The starting design was an antibody Fv, a VH paired with a VL, and it had no reliably predicted place on its target, the large ribosomal subunit protein eL20 from a Candidatus Bathyarchaeota archaeon. Nothing was measured: every structure and outcome here came from a prediction model.

The target sequence was: METLNVKVFRVAGEVRKPTTKIRFNLRVRSVKAEDAVEQVLSELGGRYKAKRFEIKIERVEEEPQQP

The starting design was: VH: QVQLVQSGAEVKKPGSSVKVSCKASGGTTKILEIGWVRQAPGQGLEWVGSVNKLDGETNYARKFQGRVTITADKSSNIAYMELTSLRFEDTAVYYCARIVKGGTIYIYDDPPDYDDVWGQGTTVTVSS VL: QSALTQPPSASGSPGQSVTISCTGTYNDAINENSVSWYQQHAGKVPKLMIFEVSKRPSGVPDRFSGSKSGNTASLTVSGLQAEDEADYYCSSEDDSLDIFVFGGGTKLTVL

In silico complex, binder last:
């Protein structure tokens, strides 16, 4: 039985609004970096009304797993 | 952990071009936005421009507009800076680096622990 | 003319405090809390000492502090030590041009 390889990713970047610049650094649980980025894009869209063209992803970091 | 490794030193003639590479390797951090900074001998740091590896968006300092092209190959995890019509004053060390930005509003789950990442530098000498 | 102006030099004695200024030549140059400070020893790559105006990366001693008031950011080095002798650069995002800028640099001498 293979356990899930769910990892914690830290995804950082900015949302570029006409009059403000929102910096984000969010932790998400995901299997891989590409999925983590998609989750963050969806969360920013849903929670903060950020359109995808307004969002710039600058960094994706896999956090070390606790032993 | 993550490292930015740059291509080797170059000696170029005036009027020619140079293309410097910057490869991210190692560690668990993927750096998607890469900036380029140069430093002429005995001079300060000077912004050249940047590229986002994810969407290819670039920003260039006005001084280099028209002479610089910064690109990224997402499949190889390499970014490039090409500078054309080289002049003697383009002699410098060229760095790639992760660029640290600020903003007016911050959405952080936890305070991040964050170190900068700089390449080792590529010396470009323009000489006749 | 650089968008960020720094004094070309600063000095202090061991154990004292020194403050290096970084002033925008127009109001939007540093108003967005985007100021970083870099230390560069001779022959070395720059090292980030302060980001987001006042935050320190892990491993940077707390005797380095940053602040901003209006259009001027400041780096303060307290308890000055010989190894603090280096060049210091401020940087900021220029919102009007959507690019980064560096100050001209300040050579800090420990007397």
């Amino acid at each position: 039985m293979e356990t899930l390889n769910v990892k914690v990713f830290r995804v950082a970047g900015e949302v570029r609004k006409p009059t403000t610049k929102i910096r984000f650094n969010l932790r998400v649980r995901s299997v891989k970096a590409e999925d983590a980025v998609e989750q963050v894009l969806s969360e920013l869209g849903g929670r903060y009304k950020a359109k995808r063209f307004e969002i710039k992803i600058e960094r994706v970091e896999e956090e070390p797993q606790q032993p | 952990q993550v490292q930015l490794v740059q291509s080797g030193a170059e000696v170029k003639k005036p009027g020619s071009s140079v293309k410097v590479s910057c490869k991210a390797s190692g560690g668990t951090t993927k750096i998607l936005e890469i900036g380029w900074v140069r430093q002429a001998p005995g001079q300060g740091l000077e912004w050249v421009g940047s590229v986002n590896k994810l969407d290819g968006e670039t920003n260039y300092a006005r001084k280099f507009q028209g002479r610089v092209t910064i690109t990224a190959d997402k499949s190889s995890n390499i970014a490039y800076m090409e500078l054309t019509s080289l002049r003697f004053e383009d002699t410098a060390v060229y760095y790639c680096a992760r660029i640290v930005k600020g903003g007016t509003i911050y959405i952080y789950d936890d305070p991040p622990d964050y170190d900068d990442v700089w390449g080792q530098g590529t010396t470009v000498t323009v000489s006749s | 003319q650089s968008a960020l102006t720094q004094p070309p030099s600063a000095s202090g004695s061991p154990g004292q405090s020194v403050t290096i200024s970084c002033t925008g030549t127009y109001n939007d140059a540093i108003n967005e809390n985007s100021v970083s400070w870099y230390q560069q020893h001779a022959g070395k790559v720059p090292k980030l000492m302060i980001f987001e105006v006042s935050k320190r990366p892990s491993g940077v001693p707390d005797r380095f502090s940053g602040s901003k008031s209006g259009n001027t950011a400041s780096l303060t080095v307290s308890g000055l030590q010989a190894e603090d002798e280096a060049d210091y650069y401020c940087s900021s995002e220029d919102d009007s041009l959507d690019i980064f800028v560096f100050g001209g640099g300040t050579k800090l001498t420990v007397l």

Residues were numbered sequentially along each chain, without an antibody scheme. Each trial mutated the best design so far, the incumbent, and was compared with it.

The first trial made VL Asp98Asn in CDR-L3. With the starting pose uncertain, the aspartate had no identifiable partner. The mutation was predicted to strengthen binding and was kept. The asparagine only grazed target Arg16, too light a touch to explain the gain.

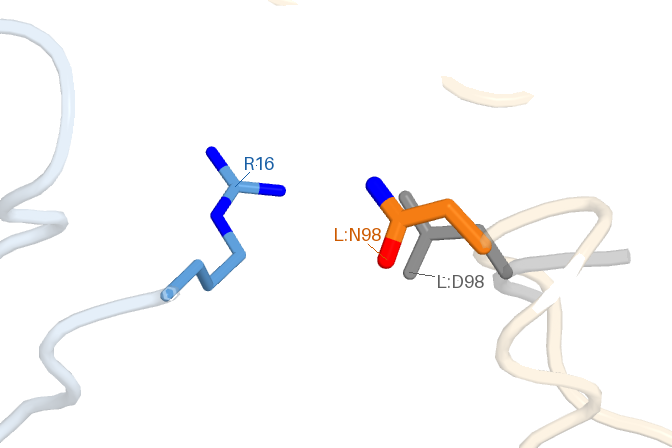
VL Asp98Asn beside target Arg16, with the old side chain gray, the new one orange and the target blue. In every panel, a dashed line is a polar contact in that particular model; only those that persist from model to model count as bonds in the text.

The second trial combined VH Leu32Asn, Lys101Tyr and Gly102Asp. Leu32, in CDR-H1, lay against target Ile57 and Glu58, pairing backbones with the latter. In CDR-H3, Lys101 contacted target Arg23 and formed a salt bridge with Glu58, while VH Gly102 brushed target Lys21 and Arg23. The variant scored far below the incumbent. It could not be placed reliably, perhaps because it gave up hydrophobic packing and a charge pair at once.

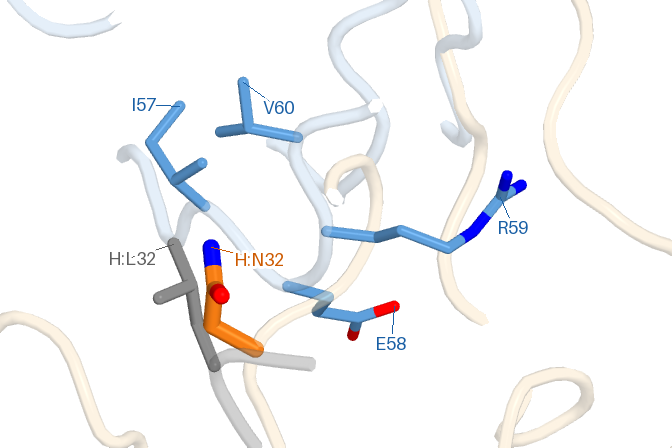
VH Leu32Asn, laid onto the earlier design's pose, with target Ile57 through Val60.

Next came VH Ile31Thr, Asp55Phe and Asp109Tyr. Ile31 just reached target Glu58, and VH Asp55 paired with target Lys56. VH Asp109 hydrogen-bonded to the backbone of target Asn25 and Arg27 and rested against Leu26 and Arg27. The modelled interface deteriorated sharply, leaving no dependable pose. Aromatic rings may have fitted poorly where two small acids had made polar contacts, though no single mutation could be blamed.

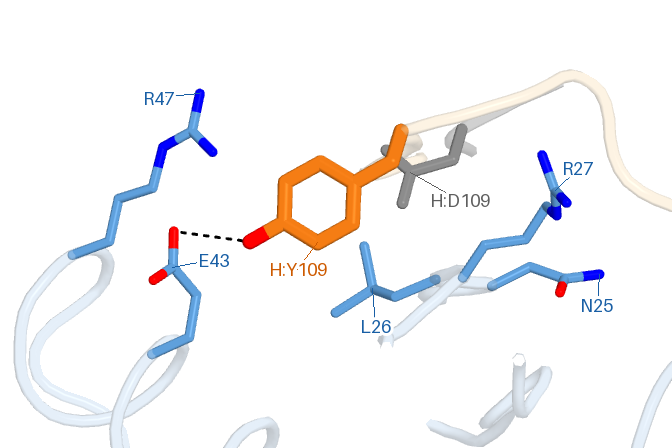
VH Asp109Tyr near target Asn25, Leu26 and Arg27.

The fourth trial made VH Leu32Ile, Gly103Leu and Tyr108Arg. Leu32 still sat on target Ile57 and Glu58, VH Gly103 skimmed target Lys21 and Arg23, and VH Tyr108 leaned on target Phe24 and Asn25. This set was expected to hurt badly, and its pose was uncertain. One possible cost was trading an aromatic contact for a positive charge beside an already basic strand.

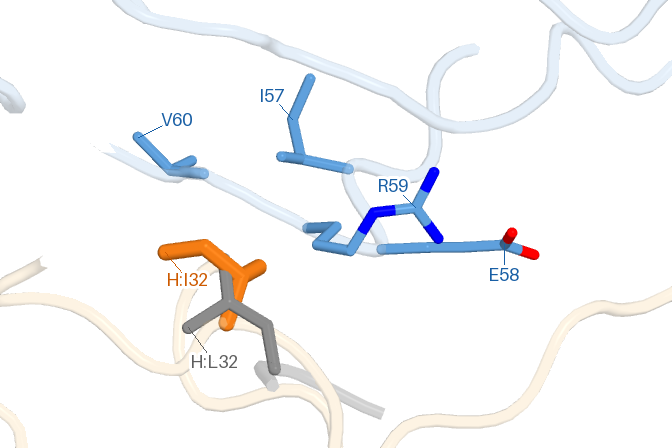
VH Leu32Ile with target Ile57 through Val60.

VH Pro112Ser was then tried alone, replacing a proline that lightly touched target Asn25. It was predicted to weaken binding, and no trustworthy pose emerged. Because proline restricts the backbone, it may have mattered more for shaping CDR-H3 than its small contact suggested.

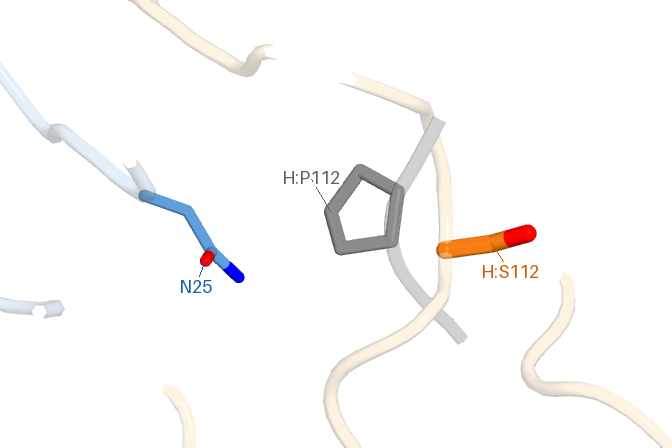
VH Pro112Ser beside target Asn25.

The sixth trial joined VH Thr28Glu, Ile105Tyr and Tyr108Leu. Thr28 hydrogen-bonded to the backbone of target Glu62. VH Ile105 paired its backbone with target Lys21 and Arg23 and lay against Ile22, while VH Tyr108 covered target Phe24 and Asn25. The variant scored below the incumbent and had no settled placement. Reshaping two side chains along the same target strand may have disturbed the fit.

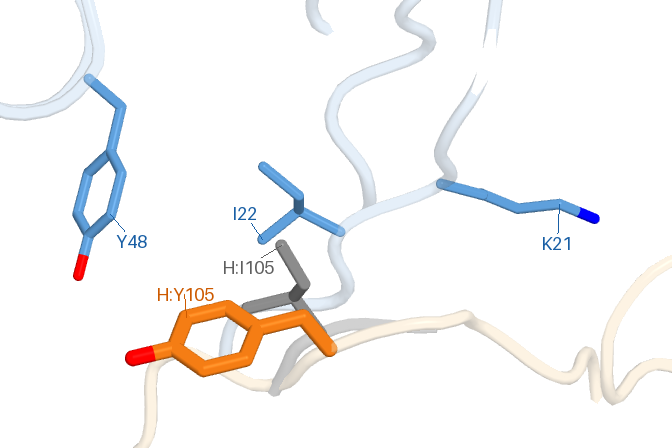
VH Ile105Tyr with target Lys21, Ile22 and Tyr48.

The seventh trial made VH Ile105Lys alone, at that same site along target Lys21, Ile22 and Arg23. The modelled interface improved, and this became the incumbent. Lysine preserved both the backbone pairing and the packing, presumably because its long aliphatic stem could stand in for isoleucine. Further along, VH Asp110 gained contacts with target Asn25 and Arg27, and VH Pro112 settled against target Asn25, suggesting a better-seated loop.

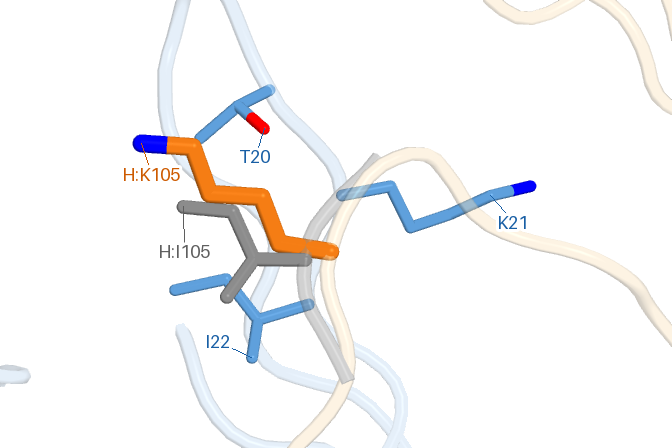
VH Ile105Lys with target Thr20, Lys21 and Ile22.

The eighth trial made VL Ile30Gly in CDR-L1, where the isoleucine had no lasting target contact. The mutation was expected to hurt and was dropped. Glycine made no lasting contact either, but the hydrogen bond from the VH Asp110 backbone to target Asn25 disappeared. The effect was probably indirect, perhaps through a more flexible loop.

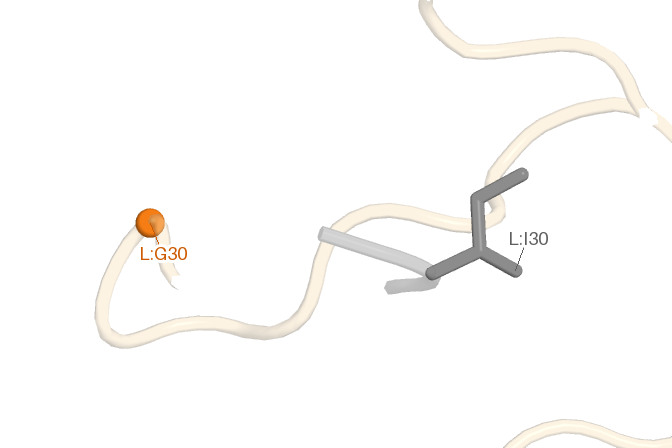
VL Ile30Gly, with the old binder laid onto the new pose and no target residue near enough to draw.

The ninth trial combined VH Lys101Asn, Tyr108Gly and Asp110Glu. Lys101 formed salt bridges with target Glu14 and Glu58, though close to Arg16. VH Tyr108 lay along target Arg23 to Asn25, and VH Asp110 paired with target Arg27 near the like-charged Glu63. Predicted binding weakened. VH Asn101 hydrogen-bonded to target Arg23 and Glu58, VH Gly108 merely grazed target Leu26, and VH Glu110 paired with target Arg10. VH Lys105 also lost its backbone bond to target Lys21. The lost salt bridges and packing plausibly outweighed new contacts elsewhere.

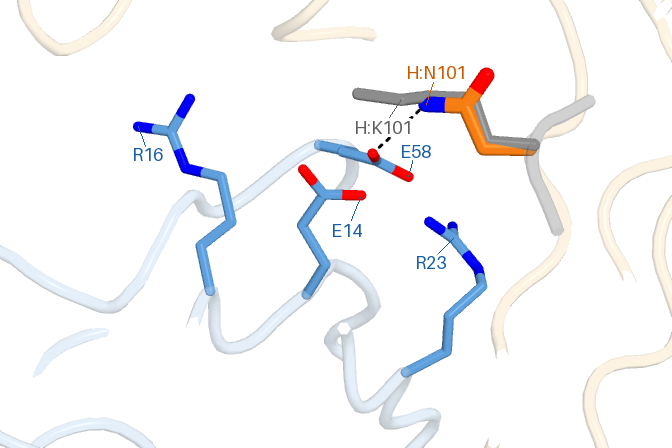
VH Lys101Asn among target Glu14, Arg16, Arg23 and Glu58.

The tenth trial made VH Ile99Leu, Tyr106Lys and Asp110Gly. Ile99 had no persistent contact, Tyr106 rested on target Arg23, and VH Asp110 still sat by target Arg27 and Glu63. The variant scored far above the incumbent, and all three mutations were carried forward. VH Leu99 stayed off the target, while VH Lys106 and Gly110 only brushed target Arg23 and Arg10, respectively. However, the VH Asp109 backbone gained a hydrogen bond to target Arg10, and VL Asn98 closed onto target Arg16. Glycine may have relieved charge repulsion and let the loop adjust, but its share was not isolated.

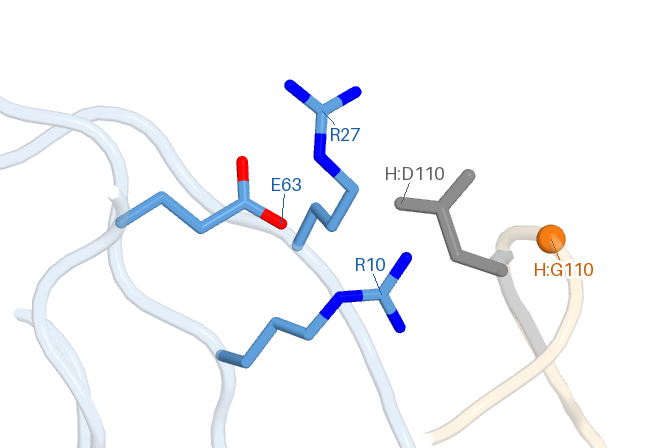
VH Asp110Gly with target Arg10, Arg27 and Glu63.

Then came VH Lys53Leu, Glu57Arg and Arg98Gln. Lys53 had no stable partner, Glu57 formed salt bridges with target Arg16 and Lys56, and VH Arg98 pressed against another positive residue, target Arg59. Together they were expected to help, and the variant took over as incumbent. VH Leu53 remained unengaged, VH Arg57 hydrogen-bonded to the backbone of target Phe53 and Ile55, and VH Gln98 bonded to target Arg59 and the Glu58 backbone. Target Lys56 exchanged its salt bridge with VH Asp55 for one with VH Glu33, while VH Lys101 lost its bridge to target Glu14. Removing the arginine pair and adding hydrogen bonds probably repaid the lost bridges.

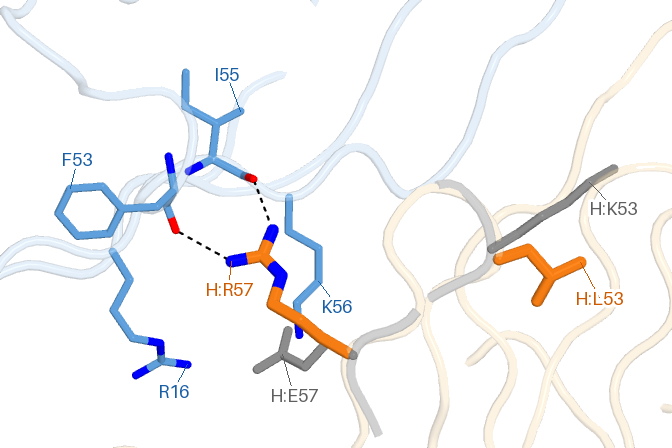
VH Glu57Arg and Lys53Leu with target Arg16, Phe53, Ile55 and Lys56.

The twelfth trial made VH Thr104Asp, where threonine hydrogen-bonded to the backbone of target Lys21. It scored about level with the incumbent, which stayed. Aspartate kept those bonds, and both it and VH Lys105 now touched target Thr20. The extra contact apparently added little to the existing backbone pairing.

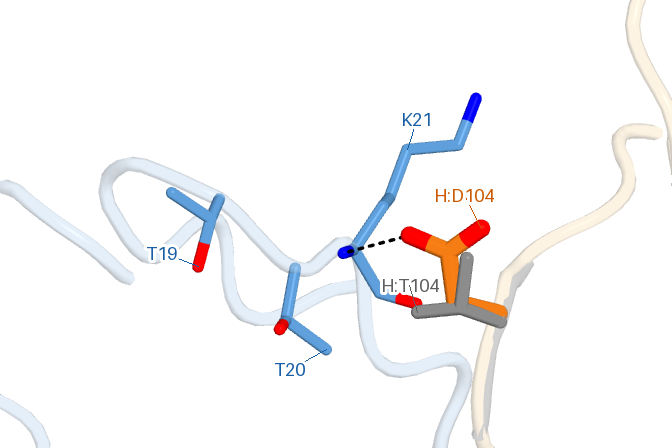
VH Thr104Asp with target Thr19, Thr20 and Lys21.

The thirteenth trial combined VH Asp55Asn, Asn59Met and Asp109Gln. The first two residues only skimmed target Ile55 and Lys56, respectively, whereas VH Asp109 engaged target Arg10 and the stretch from Asn25 to Arg27. Binding was predicted to weaken greatly, and the pose became unreliable. VH Asp109 was the natural suspect, since a longer, neutral side chain might not suit that basic patch, but it had not changed alone.

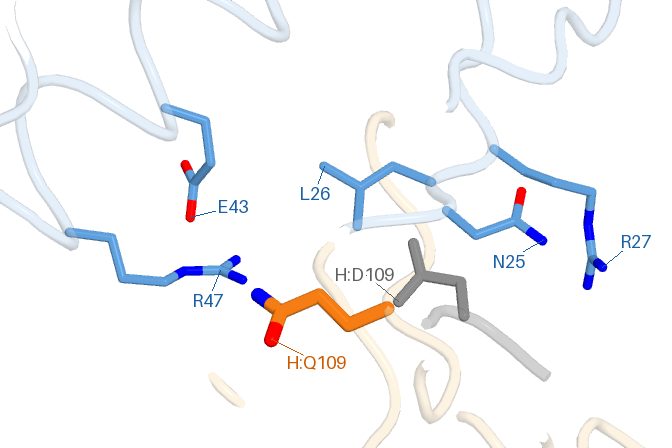
VH Asp109Gln near target Asn25, Leu26 and Arg27.

The fourteenth trial made VH Thr28Ser, Pro112Leu and Tyr114Asn. Thr28 by now only grazed target Val60 and Glu62, VH Pro112 lay on target Asn25, and VH Tyr114 had no regular contact. Predicted binding was essentially unchanged, so the incumbent remained. VH Ser28 bonded to the backbone of target Glu62, VH Asn114 stayed unengaged, and VH Lys30 lost its packing against target Ala33. VH Leu112 retained the contact with target Asn25, hinting that a nonpolar side chain could serve where serine had not, although the background differed.

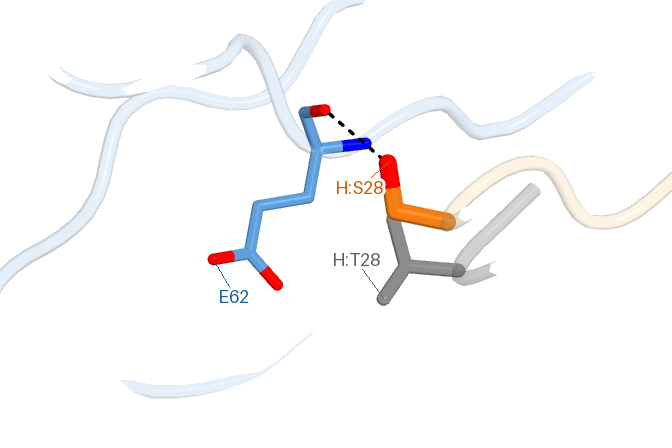
VH Thr28Ser beside target Glu62.

The fifteenth trial made VH Thr104Glu, again replacing the threonine bonded to the backbone of target Lys21. The modelled interface was neither clearly better nor worse, and threonine was retained. Glutamate kept the backbone pairing and hydrogen-bonded to target Thr20. As with aspartate, the main chain seemed to matter more than the side chain.

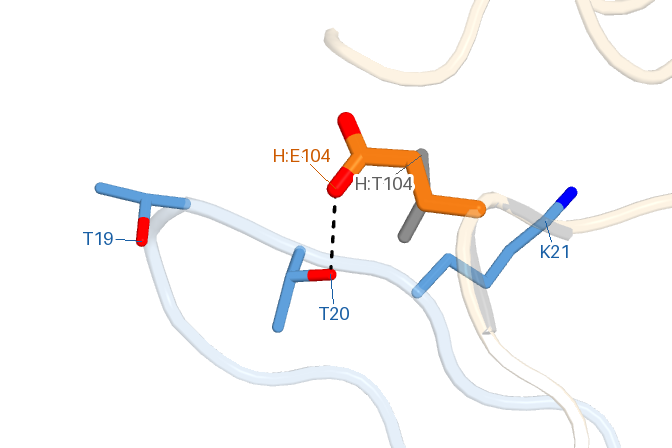
VH Thr104Glu with target Thr19, Thr20 and Lys21.

The best design overall was the one from the eleventh trial. It carried VL Asp98Asn with VH Lys53Leu, Glu57Arg, Arg98Gln, Ile99Leu, Ile105Lys, Tyr106Lys and Asp110Gly. It scored far above the start, and its interface was predicted with confidence.

Its sequence was: VH: QVQLVQSGAEVKKPGSSVKVSCKASGGTTKILEIGWVRQAPGQGLEWVGSVNLLDGRTNYARKFQGRVTITADKSSNIAYMELTSLRFEDTAVYYCAQLVKGGTKKIYDGPPDYDDVWGQGTTVTVSS VL: QSALTQPPSASGSPGQSVTISCTGTYNDAINENSVSWYQQHAGKVPKLMIFEVSKRPSGVPDRFSGSKSGNTASLTVSGLQAEDEADYYCSSEDDSLNIFVFGGGTKLTVL

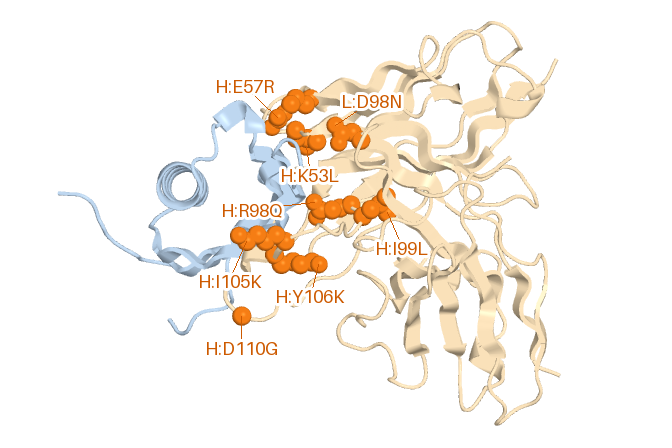
The whole final complex, with the target pale blue, the binder pale orange and the side chains that differ from the start as orange spheres.

What the predictions favored was a binder that paired backbones with two target strands. In CDR-H3, VH Thr104, Lys105, Ile107 and Asp109 followed target Lys21 to Arg27, with VH Ile107 supplying hydrophobic packing against target Ile22, Phe24 and Tyr48. In CDR-H1, VH Lys30, Leu32 and Glu33 followed target Ile57 to Val60. Complementary charges surrounded them: VH Lys101 met target Glu58, VH Glu33 met target Lys56, and VL Glu93 and Asp95 met target Lys21.

Single mutations favored lysine at VH 105 and asparagine at VL 98, while VH 104 accepted threonine or either acid. Grouped mutations pointed, less certainly, to glycine at VH 110, a neutral amide at VH 98 and arginine at VH 57. The predictions argued against serine at VH 112 and glycine at VL 30. They also favored leaving VH Leu32, Lys101, Tyr108 and Asp109 alone, since every variant that replaced one scored below its incumbent, though always in the company of other mutations.